The target was arsenate reductase (glutaredoxin) from bacteria: MIKIYHNPRCQKSRTALAYVEERDENIEVVEYLKNPPTAKELKEVLQLLKMKPMDIIRKKETLYIDSYKDKEFTDAQWISILAEHPVLIERPILINKNKAVIARDEATLKSF

The starting binder was a nanobody: EVQLVESGGGLVQAGGSLRLSCVASGITLSTNYMAWYRQPPGNERDWVATIYRRYIFYADSVKGRFTVSRDNAKNTLYLQMNSLEPEDTATYYCWDDKNKIWGQGTLVTVSS

The predicted pose of the binder on its target:
């Protein structure tokens, strides 16, 4: 089972879905902008990614720049912010039972 | 040579239905990312829907009213449009993401 946090308008997200689909994997597609992960789910994903919440923020987003840049929050607070504002979550994220990656380049995608 | 030819546009009253067709040649559309876009008069092209193998994604504005399907034997992509509104007035385009090819478009006009 592979889960992908997918944005169909994002080329890198489309490339990642095609990659795992072509390998006949059992795939769950989550359109995270429509069905955002809960704070609990994000915490689990971050553990599999071995990343801090700050590492998965799309820092070019206007919402981040205007409302969150230069502010200090705990990891738990950042997770809550990401759950409330899924546009801030970097994509795509590929997840299986053992690991997760943010598959934004070919090398990362192929390592999964 | 890759070609996409849309048809089925026309004038329809609000609340009505139309089915658009996109006939593809030079590709096998069943394995490509294919999309429908629309361009309202005087505006930019807006994403409507994407189909890739078994996956279908819709813009929020059309979800529940529009349905994408394909007929692999005829190499044809369809857009069934129900409950049409004047805001759906646009030229509708078929898009092949792999080859970066548009069709010529088919005009849909929804009168109130």
């Amino acid at each position: 089972m592979i889960k992908i946090y997918h944005n169909p308008r994002c080329q890198k997200s489309r490339t990642a879905l095609a990659y795992v689909e072509e390998r006949d994997e059992n795939i769950e597609v989550v359109e995270y902008l429509k069905n955002p992960p809960t704070a609990k789910e994000l915490k689990e994903v971050l553990q599999l990614l071995k990343m801090k919440p700050m590492d998965i923020i799309r820092k070019k987003e206007t919402l981040y720049i205007d409302s969150y840049k230069d502010k200090e929050f705990t990891d738990a607070q950042w997770i809550s912010i990401l759950a409330e504002h899924p546009v801030l979550i970097e994509r795509p994220i590929l997840i299986n039972k053992n690991k997760a990656v943010i598959a934004r380049d070919e090398a990362t995608l192929k390592s999964f | 040579e890759v070609q996409l030819v849309e048809s089925g546009g026309g004038l329809v009253q609000a609340g009505g239905s139309l089915r658009l067709s996109c006939v593809a040649s030079g590709i096998t559309l069943s394995t490509n990312y294919m999309a429908w876009y629309r361009q309202p008069p005087g505006n930019e092209r807006d994403w409507v829907a994407t189909i890739y193998r078994r996956y279908i994604f819709y813009a929020d504005s059309v979800k529940g009213r529009f349905t994408v399907s394909r007929d692999n034997a005829k190499n044809t992509l369809y857009l069934q449009m129900n409950s049409l509104e004047p805001e759906d007035t646009a030229t509708y385009y078929c898009w092949d993401d792999k080859n970066k090819i548009w069709g010529q478009g088919t005009l849909v006009t929804v009168s109130s």

The site spanned a helical stretch of the target (Gln11, Arg14, Leu17, Ala18, Glu21), neighbouring strands (His6, Ile27, Val29, Glu31) and loops (Pro8, Arg9, Lys34). The nanobody met it mainly through CDR2, with help from CDR1, CDR3 and the framework. Residues are numbered sequentially along each chain, not by an antibody scheme. All structures and binding effects here were computed, not measured.

Tyr33Leu + Arg53His + Tyr58Thr was predicted to weaken binding greatly. In the starting binder, Tyr33 had rested against target Arg14 and hydrogen-bonded to its backbone, Arg53 had formed a salt bridge with target Glu21, and the Tyr58 backbone had bonded to target Lys34. The mutant could not be placed reliably, and no single swap could be blamed.

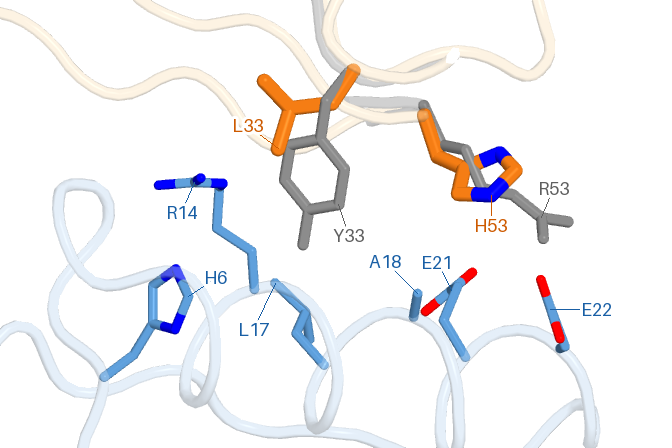
Tyr33Leu and Arg53His laid onto the starting pose near target Arg14 and Glu21, with old side chains gray, new ones orange and target residues blue. Only one of the repeated predictions is pictured each time, with dashes for its possible hydrogen bonds; the discussion ignores those that don't recur across predictions.

Carrying Tyr52Arg + Tyr55Leu + Tyr58Glu, the binder was expected to attach far less firmly. Its Tyr52 had covered target Ala18 and Glu21, while Tyr55 had lain against target Leu17, Glu21 and Val29. No dependable pose emerged, perhaps because two rings had been stripped from a partly nonpolar patch.

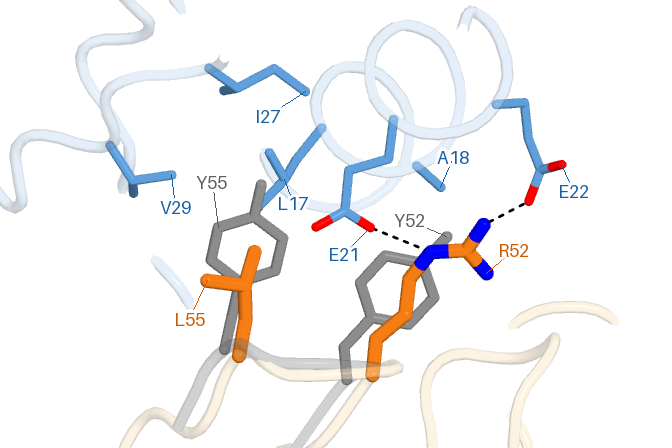
Tyr52Arg and Tyr55Leu beside target Leu17, Ala18, Glu21 and Val29.

The binder bearing Arg53Asn was modelled to engage the target much less tightly than the running best, still the starting design. Its position on the target became uncertain. Asparagine is short and neutral, so it probably could not replace arginine's salt bridge to target Glu21.

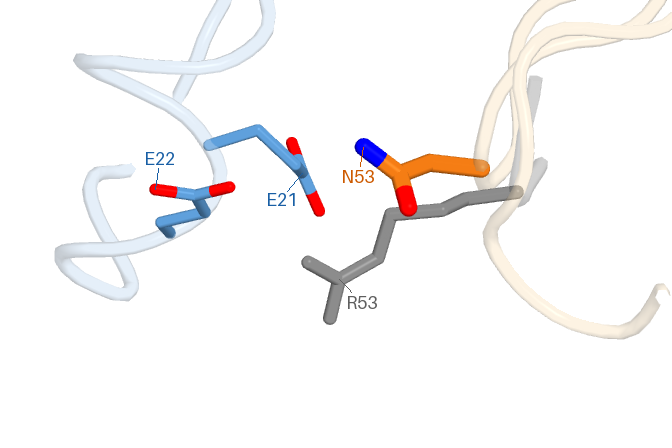
Arg53Asn laid onto the starting pose near target Glu21 and Glu22.

The predicted affinity of the Tyr55Thr mutant came out far behind the running best. Tyrosine had both hydrogen-bonded to target Glu21 and covered target Leu17 and Val29. Threonine keeps a hydroxyl but likely lacked the reach for either job, and no convincing complex formed.

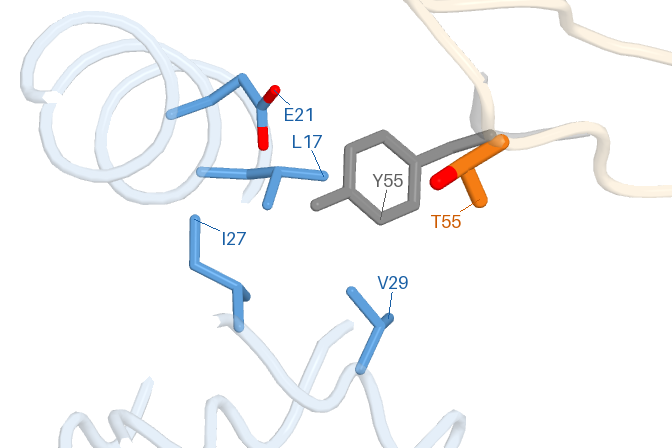
Tyr55Thr laid onto the starting pose near target Leu17, Glu21 and Val29.

Tyr52Phe improved predicted binding. The ring kept its contacts with target Ala18 and Glu21 and added Leu17, suggesting that this nonpolar spot suited a ring without a hydroxyl. Elsewhere, binder Asp46 gained a salt bridge to target Arg9, binder Asp97 settled against target Arg14, and binder Tyr33 moved its hydrogen bond from the target's Arg14 backbone to His6. This mutant became the running best.

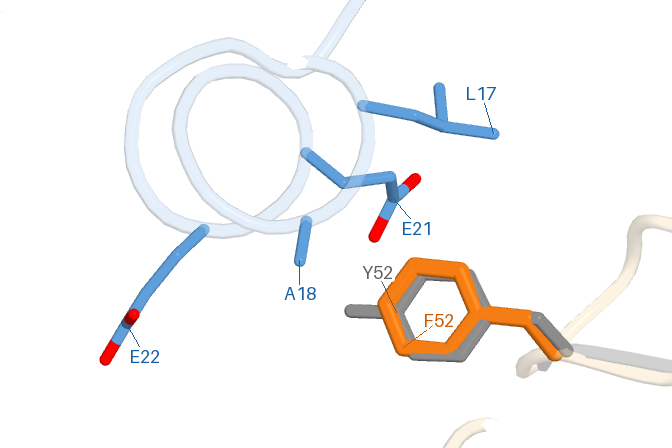
Tyr52Phe beside target Leu17, Ala18 and Glu21.

With Phe52Tyr + Arg53Glu + Tyr55Leu, the binder was expected to attach less firmly. All three positions left target Glu21 as the nanobody adopted a different pose. Its Tyr52 now met target Ser67, Tyr68 and Lys71, Glu53 bonded to target Tyr68 and His85, and Leu55 touched target Ile81 and Glu84. Repulsion between the new glutamate and target Glu21 may have contributed.

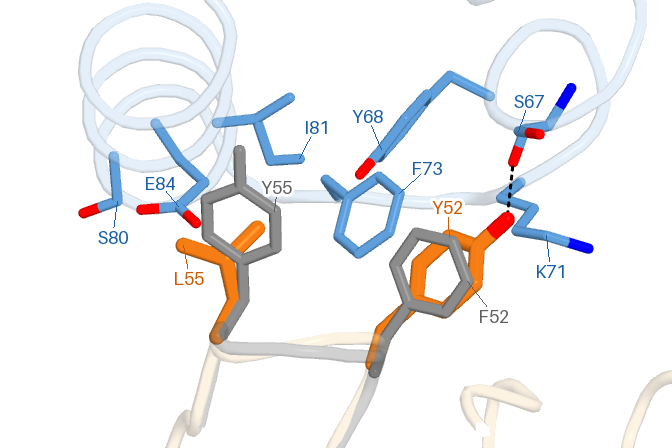
Tyr55Leu and Phe52Tyr, with the old binder laid onto the new pose, near target Ser67, Tyr68, Ile81 and Glu84.

The binder bearing Leu29Ile + Asn32His + Arg53Lys was computed to engage the target more tightly than the running best. Its Lys53 kept the salt bridge to target Glu21 and also nestled against that residue, while positions 29 and 32 made no lasting target contact before or after. Binder Arg54 gained a hydrogen bond to the target's Ile27 backbone, binder Lys100 no longer crowded the like charge of target Arg14, and binder Tyr33 lost its bond to target His6. The credit could not be divided, and all three swaps were carried forward.

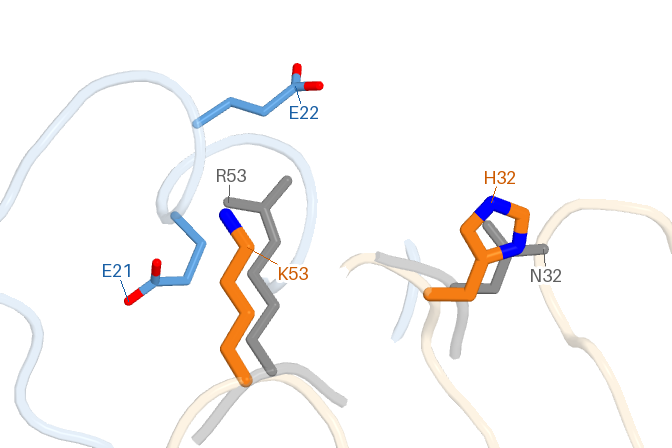
Arg53Lys and Asn32His, shown with target Glu21 and Glu22.

The computed affinity of Tyr33Glu + Arg54Lys + Tyr58Phe fell far behind the running best. Binder Tyr33 had leaned on target Arg14, and binder Arg54 had held both target Glu21 and the Ile27 backbone. Glutamate might seem a natural partner for that target arginine, but this combination gave no trustworthy pose in which to check.

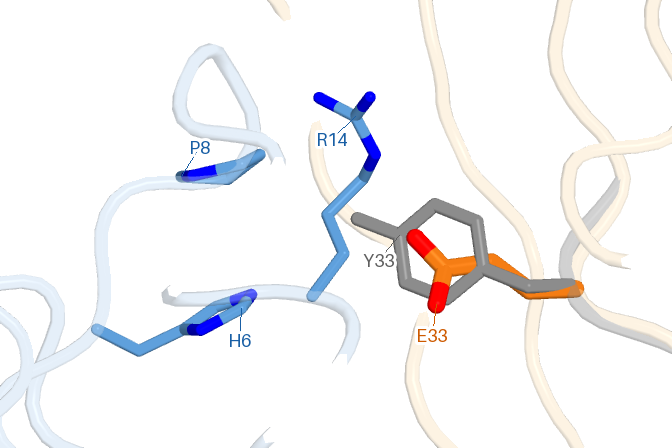
Tyr33Glu laid onto the earlier pose near target His6, Pro8 and Arg14.

Tyr58Ile had essentially no effect on predicted binding. Both residues hydrogen-bonded to target Lys34 through their own backbone, a contact that does not require a ring. The running best kept Tyr58.

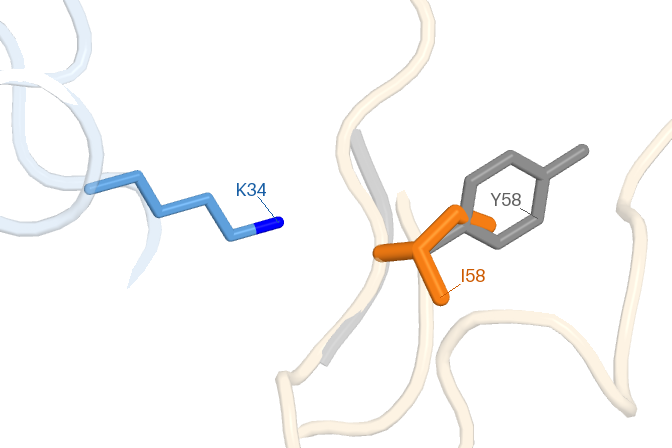
Tyr58Ile beside target Lys34.

Carrying Phe52Trp + Tyr55Thr + Phe57Trp, the binder was predicted to hold on far less firmly. Its Phe57 had fitted among target His6, Pro8, Leu17, Val29 and Glu31, but the mutant found no settled position. The larger rings may have crowded the site, although Tyr55Thr had already been very damaging alone.

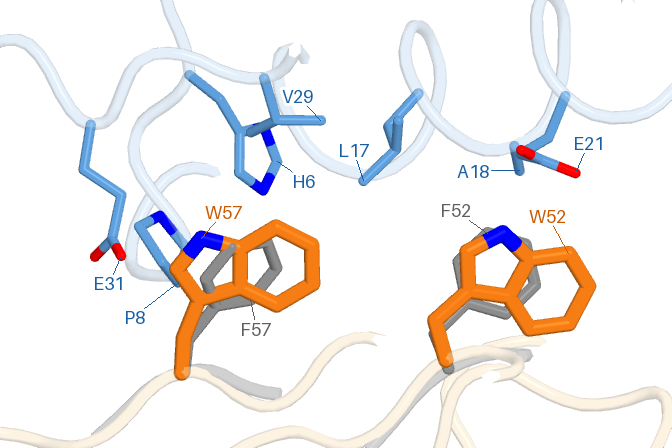
Phe57Trp and Phe52Trp laid onto the earlier pose near target His6, Pro8, Leu17 and Ala18.

The binder bearing Phe52Asp + Tyr55Trp + Phe57Arg was modelled to engage much less tightly than the running best. All three original rings had touched target Leu17, and no reliable arrangement replaced them. Putting two charges and a bulkier ring against this largely nonpolar surface was plausibly costly.

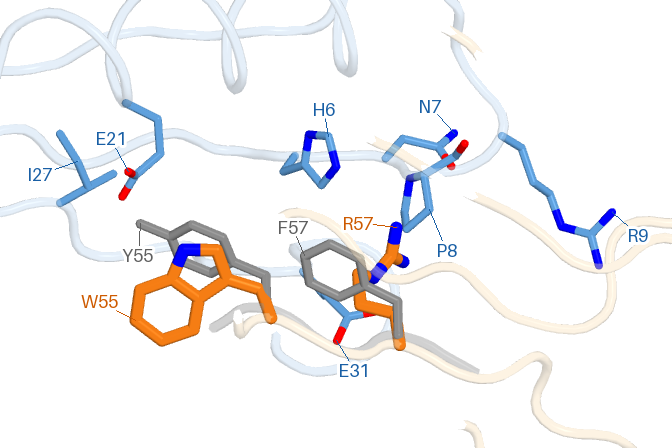
Phe57Arg and Tyr55Trp laid onto the earlier pose near target His6, Pro8, Glu21 and Glu31.

The predicted affinity of the Tyr33Gln mutant came out ahead of the running best. Glutamine still lay against target Arg14 and restored a hydrogen bond to its backbone, which a flexible amide may reach more easily than a rigid ring. Binder Lys53 lost its close packing with target Glu21 but kept the salt bridge, and binder Lys100 lost its bond to target Gln11. The swap joined the running best.

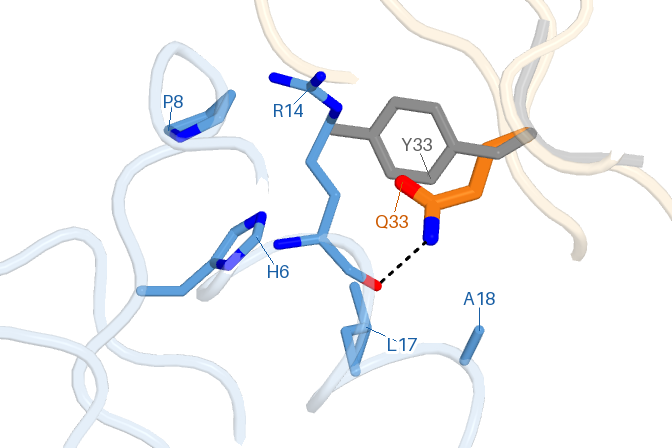
Tyr33Gln beside target His6, Arg14 and Leu17.

Phe52Leu sharply weakened computed binding. Phenylalanine had spanned target Leu17, Ala18 and Glu21, whereas the leucine mutant had no well-defined pose. Being nonpolar was apparently not enough, and the broad, flat ring seemed to matter.

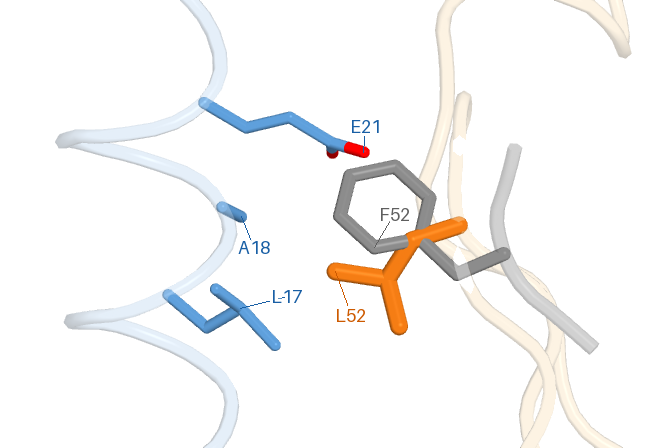
Phe52Leu beside target Leu17, Ala18 and Glu21.

With Tyr58Arg, the binder was expected to attach far less firmly. The tyrosine's only contact had been its backbone bond to target Lys34, and the mutant could not be placed with certainty. Since isoleucine had been tolerated, the added positive charge was a possible cause, but the contacts did not explain the result.

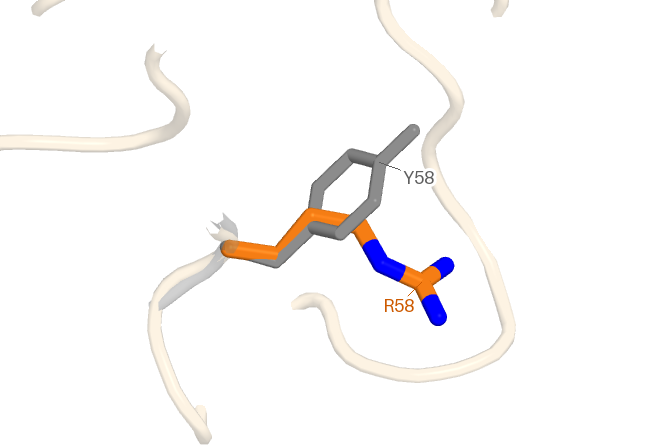
Tyr58Arg laid onto the earlier pose, with no target residue near enough to draw.

The binder bearing Gln33Tyr + Phe52Tyr + Lys53Arg was predicted to engage far less tightly than the running best. With these starting residues restored, Tyr33 kept the contacts with target Arg14, but Tyr52 touched only target Ala18, and Arg53 met target Glu21 without a salt bridge. Binder Phe57 and Asp97 lost their packing against target Leu17 and Arg14, respectively. Binder Lys100 regained its bond to target Gln11 but again approached the positive Arg14. The retained swaps at 29 and 32 evidently could not sustain the gains alone.

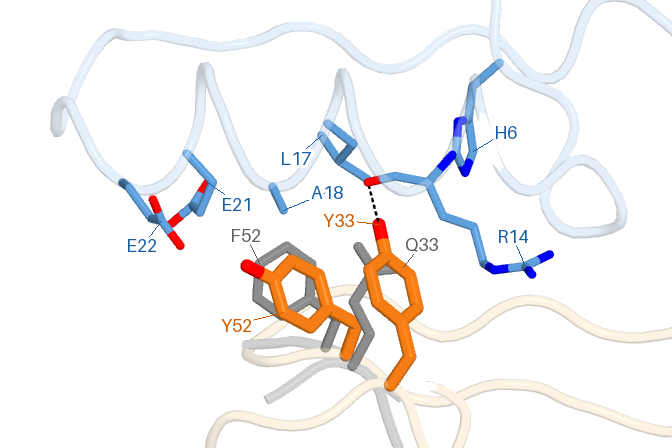
Gln33Tyr and Phe52Tyr beside target Arg14, Leu17, Ala18 and Glu21.

Set against the running best, the modelled affinity of Lys100Glu came out far behind. The lysine had only grazed target Gln11, yet the mutant yielded no credible pose. So faint a contact did not account for the loss.

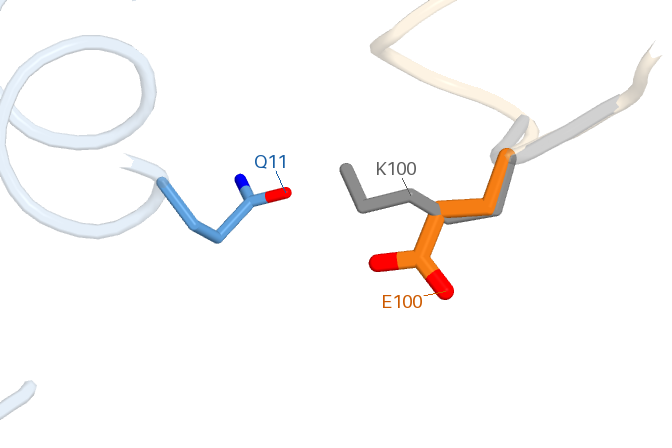
Lys100Glu laid onto the earlier pose near target Gln11.

Phe52Trp + Lys53Asn + Phe57Gln was predicted to weaken binding severely. It enlarged the ring over target Ala18, removed the charge paired with target Glu21, and put a polar amide where a ring had covered target Pro8 and Val29. Any of these could explain why no clear binding position remained.

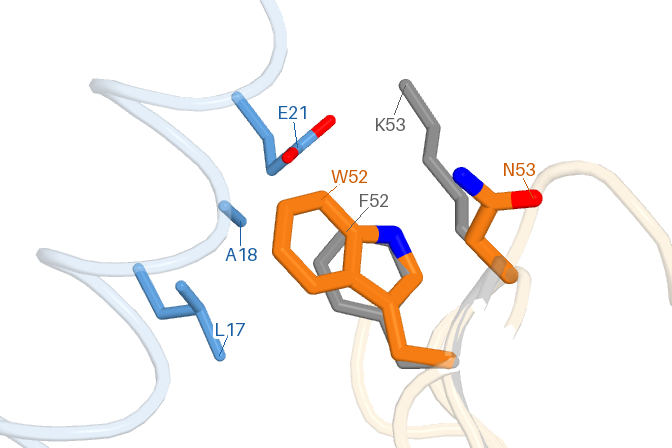
Phe52Trp and Lys53Asn laid onto the earlier pose near target Leu17, Ala18 and Glu21.

The best design overall carried Leu29Ile + Asn32His + Tyr33Gln + Tyr52Phe + Arg53Lys, had a confidently modelled interface, and was predicted to bind far better than the start: EVQLVESGGGLVQAGGSLRLSCVASGITISTHQMAWYRQPPGNERDWVATIFKRYIFYADSVKGRFTVSRDNAKNTLYLQMNSLEPEDTATYYCWDDKNKIWGQGTLVTVSS

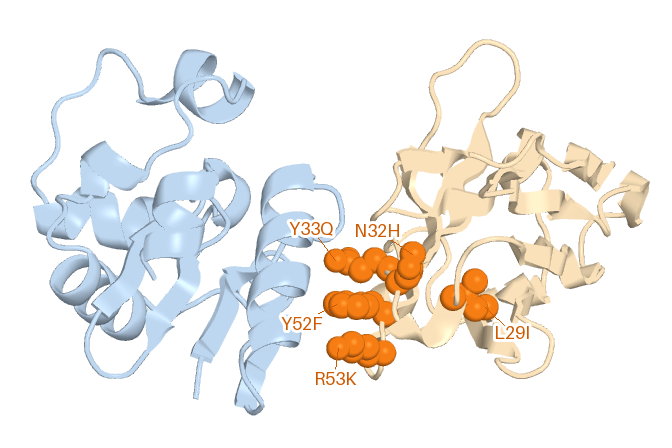
The whole final complex, with the target pale blue, the binder pale orange and side chains that differ from the start as orange spheres.

For this target, the predictions favored an aromatic core of binder Phe52, Tyr55 and Phe57 around target Leu17, with target Glu21 held by a hydrogen bond from Tyr55 and a long, positive side chain at binder position 53. They preferred glutamine to tyrosine at binder position 33, against target Arg14, which also paired with binder Asp97. Around this core, binder Asp46 and Asp60 formed salt bridges with target Arg9 and Lys34, binder Trp47 covered target Pro8 and Arg9, and binder Arg54 bonded to the target's Ile27 backbone. Binder position 58 worked through its backbone and accepted tyrosine or isoleucine.

The predictions argued against trading the binder's rings at 52 or 55 for smaller side chains, losing the positive charge at 53, or placing arginine at 58 or glutamate at 100. Replacing binder Phe57 also fared poorly, though it was only ever changed alongside other swaps.